# Mutating an antibody Fv against an Actinomycetota protein

The target is an unannotated protein from Actinomycetota, possibly a single domain of it: MPGWRPLFVTDDEGTAGTLGDVASLRLFARAREIAGTGAADVPGATVDEVVAEAVRRFGPDFAELLASCRIWLNGEAVSGSTAVTDKDEVAVLPPVSGGCR

The starting antibody Fv, heavy and light: VH: QVQLQQSGPELVRPGASVKISCKASGYTFTDYGMNWVKQRPGQGLEWIGWIYSSTGNTKYNEKFKGKATLTVDKSSSTAFMQLSSLTSEDSAVYFCATWVDDYYDYWGQGTTVTVSS VL: DIVMTQAAFSNPVTLGTSASISCRSSKSLGDDPYGSVLYWYLQRPGQSPQLLIYRVSDRASGVPDRFSGSGSGTDFALRISRVEAEDVGVYYCGQDYNGLWTFGTGTKLELK

This is the structural model for those sequences.
Amino acid sequence: MPGWRPLFVTDDEGTAGTLGDVASLRLFARAREIAGTGAADVPGATVDEVVAEAVRRFGPDFAELLASCRIWLNGEAVSGSTAVTDKDEVAVLPPVSGGCR
Amino acid sequence: QVQLQQSGPELVRPGASVKISCKASGYTFTDYGMNWVKQRPGQGLEWIGWIYSSTGNTKYNEKFKGKATLTVDKSSSTAFMQLSSLTSEDSAVYFCATWVDDYYDYWGQGTTVTVSS
Amino acid sequence: DIVMTQAAFSNPVTLGTSASISCRSSKSLGDDPYGSVLYWYLQRPGQSPQLLIYRVSDRASGVPDRFSGSGSGTDFALRISRVEAEDVGVYYCGQDYNGLWTFGTGTKLELK
Repeated sequence: MPGWRPLFVTDDEGTAGTLGDVASLRLFARAREIAGTGAADVPGATVDEVVAEAVRRFGPDFAELLASCRIWLNGEAVSGSTAVTDKDEVAVLPPVSGGCR
Repeated sequence: QVQLQQSGPELVRPGASVKISCKASGYTFTDYGMNWVKQRPGQGLEWIGWIYSSTGNTKYNEKFKGKATLTVDKSSSTAFMQLSSLTSEDSAVYFCATWVDDYYDYWGQGTTVTVSS
Repeated sequence: DIVMTQAAFSNPVTLGTSASISCRSSKSLGDDPYGSVLYWYLQRPGQSPQLLIYRVSDRASGVPDRFSGSGSGTDFALRISRVEAEDVGVYYCGQDYNGLWTFGTGTKLELK
């Protein structure tokens, strides 16, 4: 189980994101419902940029949900400044109890 | 119990319009979207579009732009699809459907539209 | 649009034996670790479609464990072990990448 660490930010400061490509955003549960899709191509050089574009695209309900979501890159918890490429998958993971009885 | 109850069958003439309703109960309507799906007799499933119940934001299959118009009425928890300029190709069963948290799906019972001259 | 391809018929099966239904997408639907946005639906005669499998291999609510899904990229399969009479119907694969849903043309499961 990969751990989340702020230190990944300092190790990922290279030229990542210079490719100008889109990441594959993966949307689960309530995030999928708001977005109307389970996966989307979203531009951004970093996780924060991908998420910001997702907010612009999917609207204020999505932005509100994000406050309770975890953001993973390729199955690992990451900081928002982590670089992304077009080979990367960014997941938006709402809380387990957030829409289930 | 979650339920999507659709309006009854429609027999209409070419060139007319029809509006189909889908009333939701048993869940918070404004938290989710609604999909619409067409199925012609003996044919497969064809996605028409999606509407987010909270905002009314829509996505359409390009094939149905100009044909279908999706709306919602939040106060009655009801989704609507209007089909315009009907032709025989629009004769089909139309389903509303919502998918809740990936794990659940709910479908209306279908509304048959028959376009005959 | 992403085209989903299915054969129109599976091999007819005897009750209690297994069946397998294939689906191919014209474009990759994504990779691990999150699974592809590939779904399986069953439509029994005279009924609305019902979700069986989401994200390649996860069973929807109330779906028995004799239904299983597999695959990645562009090639996917649904396996039904110990086929029962209630499994008769048309099986559709579907996907919703970029919010643009497409379905396969359906595969009919028939009993011998």

The site spans a helical stretch of the target (R30 to A35), a loop (G36 to G38) and a strand (A39 to D41), with S24, R26, D61 and E89 among the surrounding residues. Antibody numbering is sequential along each chain, and residues without a heavy or light label belong to the target. Every structure and every gain, loss or tie described here is computed, not measured.

## Round 1: heavy D31->S, heavy D101->Y, light G99->L

Heavy D31 forms a salt bridge with R30, while the backbones of heavy D101 and light G99 hydrogen bond to E33 and T37. The combination is predicted to weaken binding sharply. No reliable pose emerges, so the lost charges and the added bulk both remain suspects.

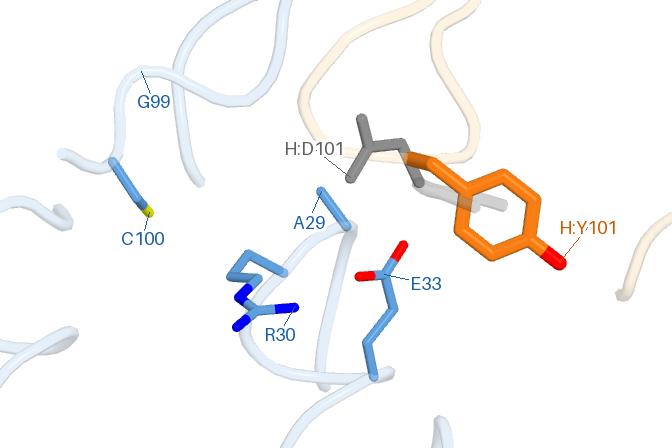
Heavy D101->Y near R30 and E33, with the old side chain gray, the new one orange and target residues blue. Dashes in these pictures mark polar contacts in a single prediction; the text counts only contacts that most of the models share.

## Round 2: light G35->E, light Y97->R

The backbone of light G35 hydrogen bonds to R26. Light Y97 hydrogen bonds to S24 and D41 and lies along A39 to D41. Predicted affinity is lower than for the starting design. The model cannot place this variant confidently, leaving the cause open.

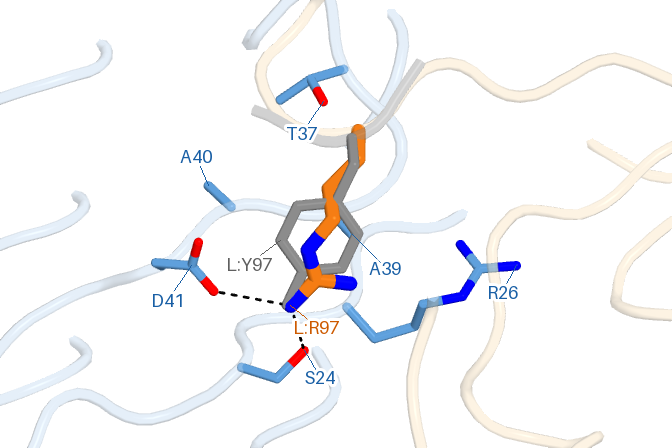
Light Y97->R with S24, A39, A40 and D41.

## Round 3: heavy T55->N, light G35->E, light D58->N

Heavy T55 and light D58 have no lasting target contact, and light G35 has its backbone bond to R26. Computed binding goes up, and all three mutations carry forward.

Light E35 keeps that bond and adds packing against R26 and F28, though it sits near the similarly charged E89. Light D31 loses its bond to E89, and light Y34 its packing on G75. Neither asparagine engages the target. The new packing may help, but light E35 was also in round 2, so it cannot take sole credit.

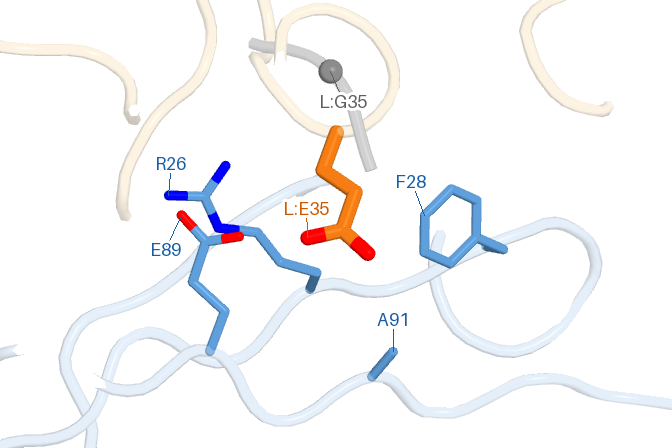
Light G35->E with R26, F28 and E89.

## Round 4: light D96->N, light Y97->R

Light D96 forms a salt bridge with R32 and hydrogen bonds to T37 and G38, and light Y97 still lies against the strand. This pair is predicted to bind better and joins the best design so far.

The pose shifts. Light R97 keeps the S24 hydrogen bond and forms a salt bridge with D41, while light N96 bonds to T37 and the G36 backbone. Heavy D101 now pairs with R32, heavy N55 reaches D61 and heavy Y52 packs against E33, although light L29 and E35 lose their backbone bonds to R26. Better charge pairing is a plausible explanation. Given round 2, the arginine's value probably depends on its neighbors.

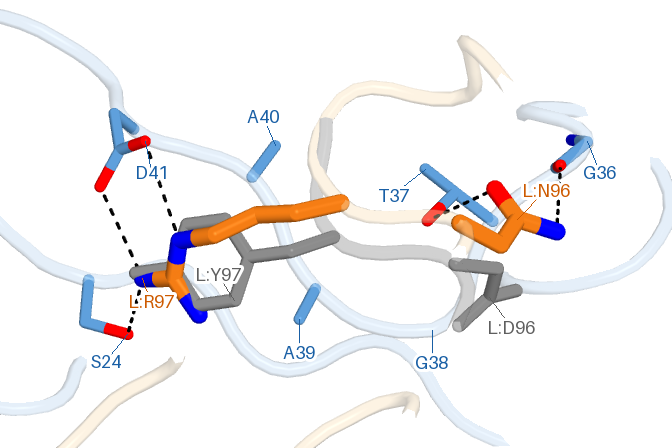
Light Y97->R and D96->N with S24, G36, T37 and D41.

## Round 5: light Y34->Q, light N58->D

Light Y34 now only grazes R26, and light N58 has no persistent contact. Predicted affinity is essentially unchanged, so neither mutation is kept. The glutamine also just brushes R26 and the aspartate stays out of contact, suggesting that the aromatic ring contributes little in this pose.

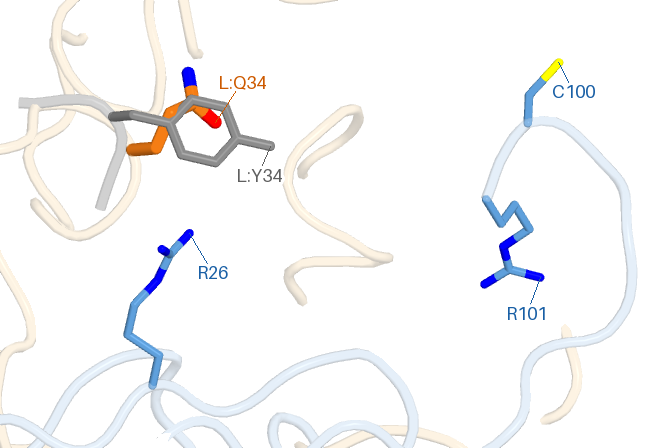
Light Y34->Q with R26, C100 and R101.

## Round 6: heavy N57->S, heavy Y103->F, light N96->I

Heavy N57 brushes F58, heavy Y103 has no regular contact, and light N96 hydrogen bonds to G36 and T37. Computed binding drops steeply, with no dependable pose. Isoleucine cannot make side-chain hydrogen bonds to the target loop, which makes it the likeliest cause, though it is not tested alone.

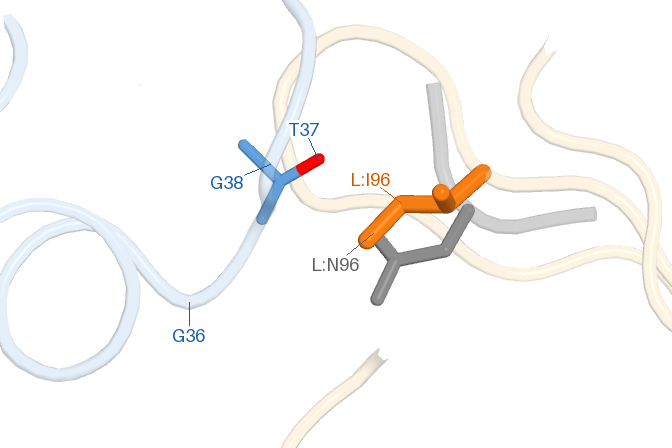
Light N96->I overlaid on the earlier pose, with G36, T37 and G38.

## Round 7: light N96->D, light R97->E

Light N96 holds the G36 and T37 loop, and light R97 contacts S24, A39 and D41. The variant is predicted to bind much worse than the best design so far. Its pose is uncertain, but a glutamate facing D41 would turn attraction into repulsion. Aspartate at light 96 was accommodated in the starting design, so the charge reversal is the stronger suspect.

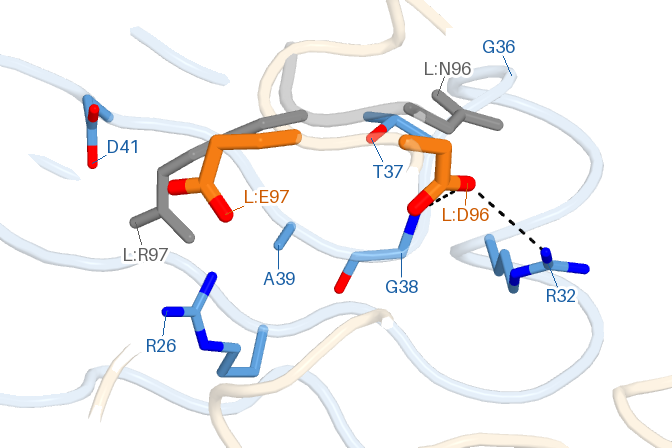
Light R97->E and N96->D with R32, T37 and D41.

## Round 8: light Y34->E, light E35->G

Light Y34 makes glancing contact with R26, and light E35 packs against it. Together the mutations are predicted to strengthen binding, and both carry forward.

Light E34 hydrogen bonds to R26 through its backbone, while the restored light G35 only skims R26 and A39. Glycine may let the loop settle, and an acid may suit the nearby arginine. The new bond uses the main chain, however, so it does not show that glutamate itself is needed.

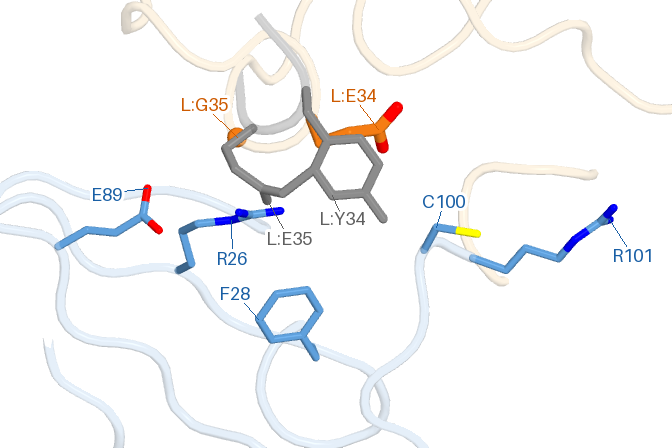
Light E35->G and Y34->E with R26, F28 and E89.

## Round 9: heavy Y52->N, light N98->D

Heavy Y52 rests against E33 and I34. Light N98 pairs backbone to backbone with A39, packs against A40 and hydrogen bonds to both the backbone and side chain of D41. Predicted affinity is far lower, and no convincing pose is found. Aspartate would lack the amide's hydrogen bond donor and put a negative charge beside D41, while the smaller heavy N52 would probably cover less of the helix.

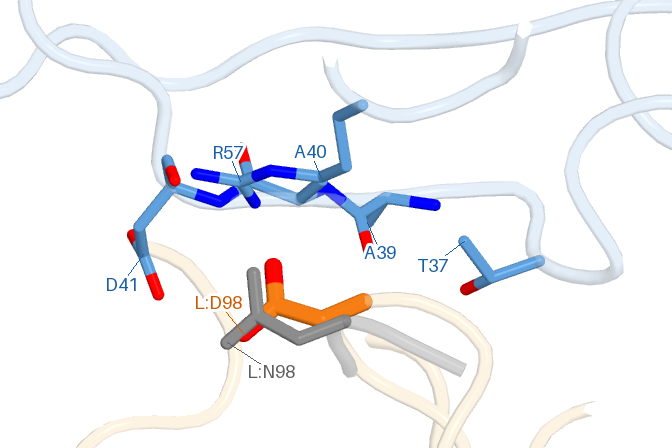
Light N98->D overlaid on the earlier pose, with A39, A40 and D41.

## Round 10: light V37->Q, light R97->F

Light V37 packs against G38 and A39, and light R97 bonds to S24 and D41. Here computed binding goes down a long way.

Light Q37 keeps its packing and adds a bond to the G38 backbone, and heavy D31 gains contact with R30. Light F97 covers A39 to D41 but makes neither the S24 hydrogen bond nor the salt bridge. Packing alone seems a poor substitute, although the glutamine could share the blame.

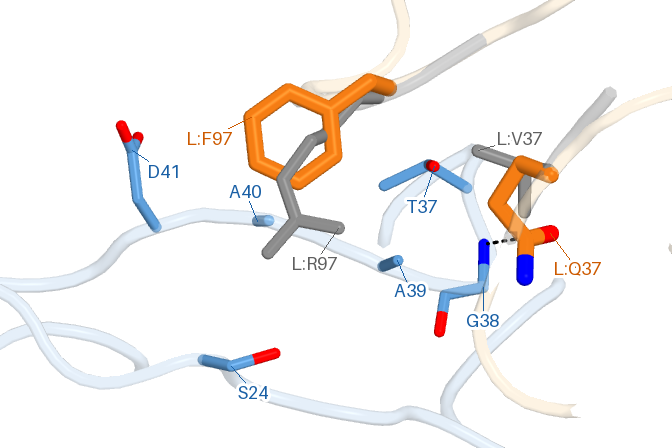
Light R97->F and V37->Q with S24, G38, A39 and D41.

## Round 11: light E34->D, light Y54->R

Light E34 has its backbone bond to R26, and the framework residue light Y54 lightly touches R101. The pair is predicted to weaken binding. Light D34 keeps the bond, light R54 makes no stable contact, and light R55 is no longer close to the similarly charged R32. These contacts do not explain the decline.

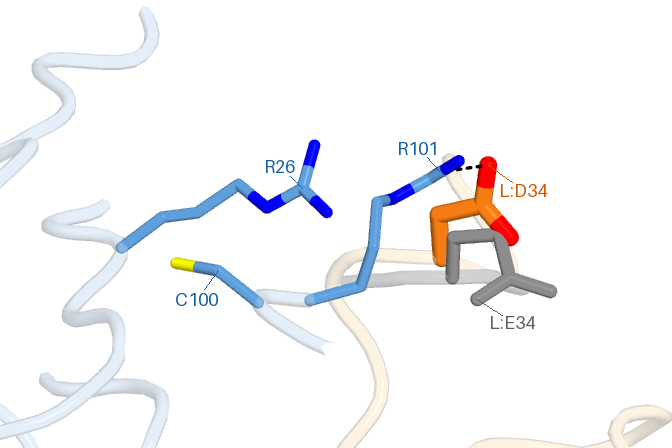
Light E34->D with R26, C100 and R101.

## Round 12: heavy D101->Y, light V37->I, light N98->L

Heavy D101 pairs with R32 while sitting close to the acidic E33. Light V37 covers G38 and A39, and light N98 bonds to A39 and D41. This variant is predicted to bind far worse and cannot be placed reliably. It removes both the acid facing R32 and the amide facing D41, and either loss could matter.

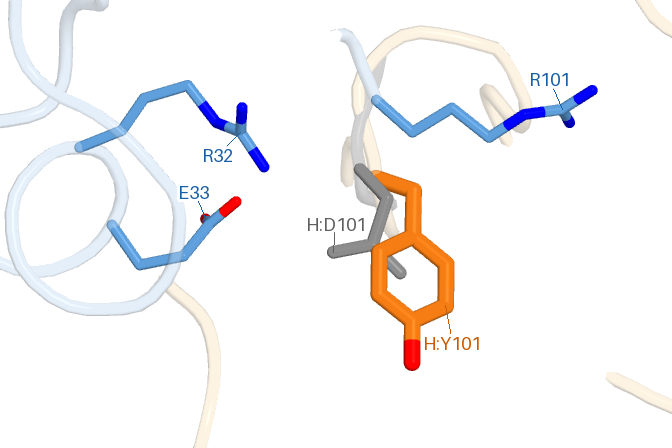
Heavy D101->Y overlaid on the earlier pose, with R32, E33 and R101.

## Round 13: heavy Y52->F, heavy D102->E, light N96->G

Heavy Y52 lies on E33 and I34, heavy D102 grazes R32, and light N96 engages G36 and T37. Predicted affinity falls substantially.

Heavy F52 preserves the packing, heavy E102 gains a salt bridge with R32, and heavy D31 adds a backbone bond to R30. Light G96, however, retains only its backbone bond to T37, and heavy Y103 loses contact with R101. As in round 6, losing the polar side chain at light 96 may be the main cost.

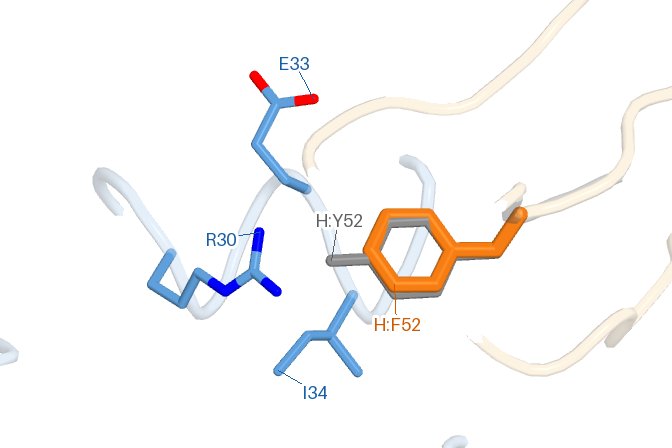
Heavy Y52->F with R30, E33 and I34.

## Round 14: heavy D101->Q, light G35->T, light N98->A

Heavy D101 forms the R32 salt bridge, light G35 skims R26 and A39, and light N98 bonds to the strand. The set is predicted to weaken binding greatly, and the pose is unresolved. Glutamine lacks the charge to pair with R32, and alanine has no side-chain group to bond with D41. The threonine's effect cannot be separated from theirs.

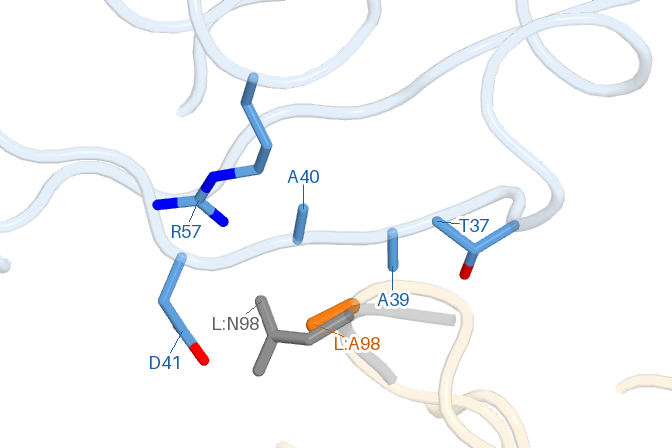
Light N98->A overlaid on the earlier pose, with A39, A40 and D41.

## Round 15: heavy D105->A, light N98->Y

Heavy D105 has no sustained target contact, whereas light N98 fits against A39, A40 and D41. Computed binding is much lower, without a trustworthy pose. A tyrosine ring probably cannot reproduce the small amide's hydrogen bonds, though heavy D105 might also support its own loop.

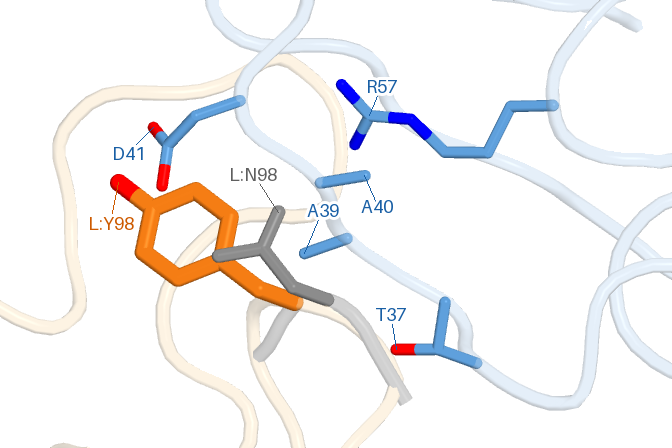
Light N98->Y overlaid on the earlier pose, with A39, A40 and D41.

## Round 16: heavy D101->G, light D32->S

Heavy D101 forms a salt bridge with R32, and light D32 forms one with R26. Each also sits near a target acid, E33 and E89 respectively. The double mutant is predicted to bind much worse.

Heavy G101 offers R32 only a backbone hydrogen bond, and light S32 merely brushes E89. Heavy D102 gains packing against R32, while heavy Y103 loses R101. The salt bridges apparently outweigh the nearby repulsion, at least taken together.

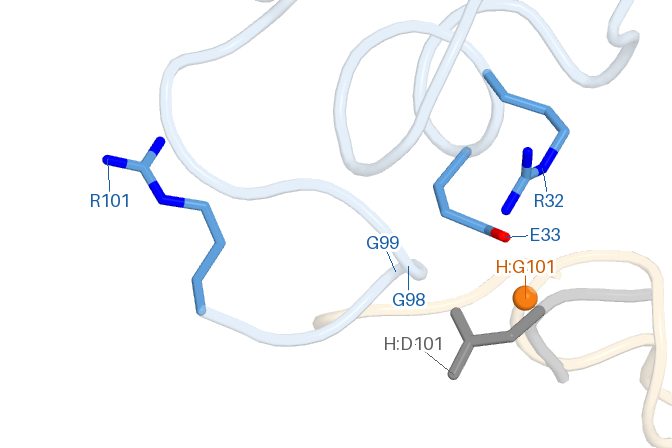
Heavy D101->G with R32, E33 and R101.

## The final design

The best design overall is the one from round 8: VH: QVQLQQSGPELVRPGASVKISCKASGYTFTDYGMNWVKQRPGQGLEWIGWIYSSNGNTKYNEKFKGKATLTVDKSSSTAFMQLSSLTSEDSAVYFCATWVDDYYDYWGQGTTVTVSS VL: DIVMTQAAFSNPVTLGTSASISCRSSKSLGDDPEGSVLYWYLQRPGQSPQLLIYRVSNRASGVPDRFSGSGSGTDFALRISRVEAEDVGVYYCGQNRNGLWTFGTGTKLELK

It carries heavy T55->N and light Y34->E, D58->N, D96->N and Y97->R, with light 35 back to glycine. Its modelled interface is confident, and its predicted affinity is far higher than that of the starting design.

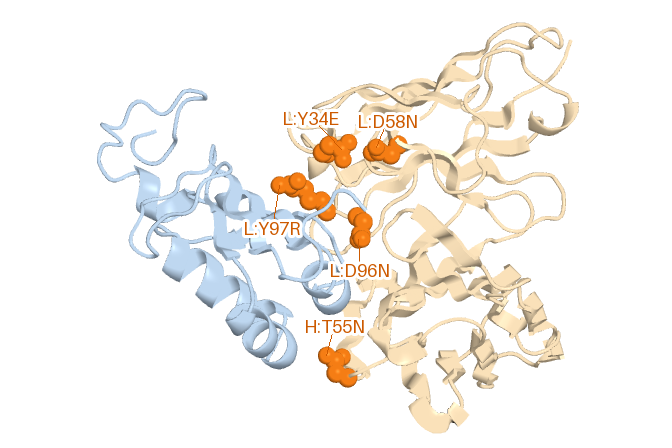
The whole final complex, with the target pale blue, the antibody pale orange and side chains that differ from the start as orange spheres.

## What this target wants

The predictions favor a polar light CDR3 along G36 to D41: an amide at light 96 for G36 and T37, an arginine at light 97 for S24 and D41, and an asparagine at light 98 for A39 and D41. They also favor acids facing the target's arginines, with heavy D101 at R32, light D32 at R26 and heavy D31 at R30. Heavy Y32, W50 and Y52 supply aromatic packing from E33 to G36, and light V37 covers G38 and A39. Light 34 and 58 look more tolerant.

The changes to avoid, by these predictions, are acids facing D41, hydrophobic replacements at light 96 to 98, glycine at light 96 and loss of the charge at heavy 101. An extra hydrogen bond or salt bridge elsewhere does not compensate in the variants that gain one. Because every round combines mutations, these preferences are inferences from recurring patterns.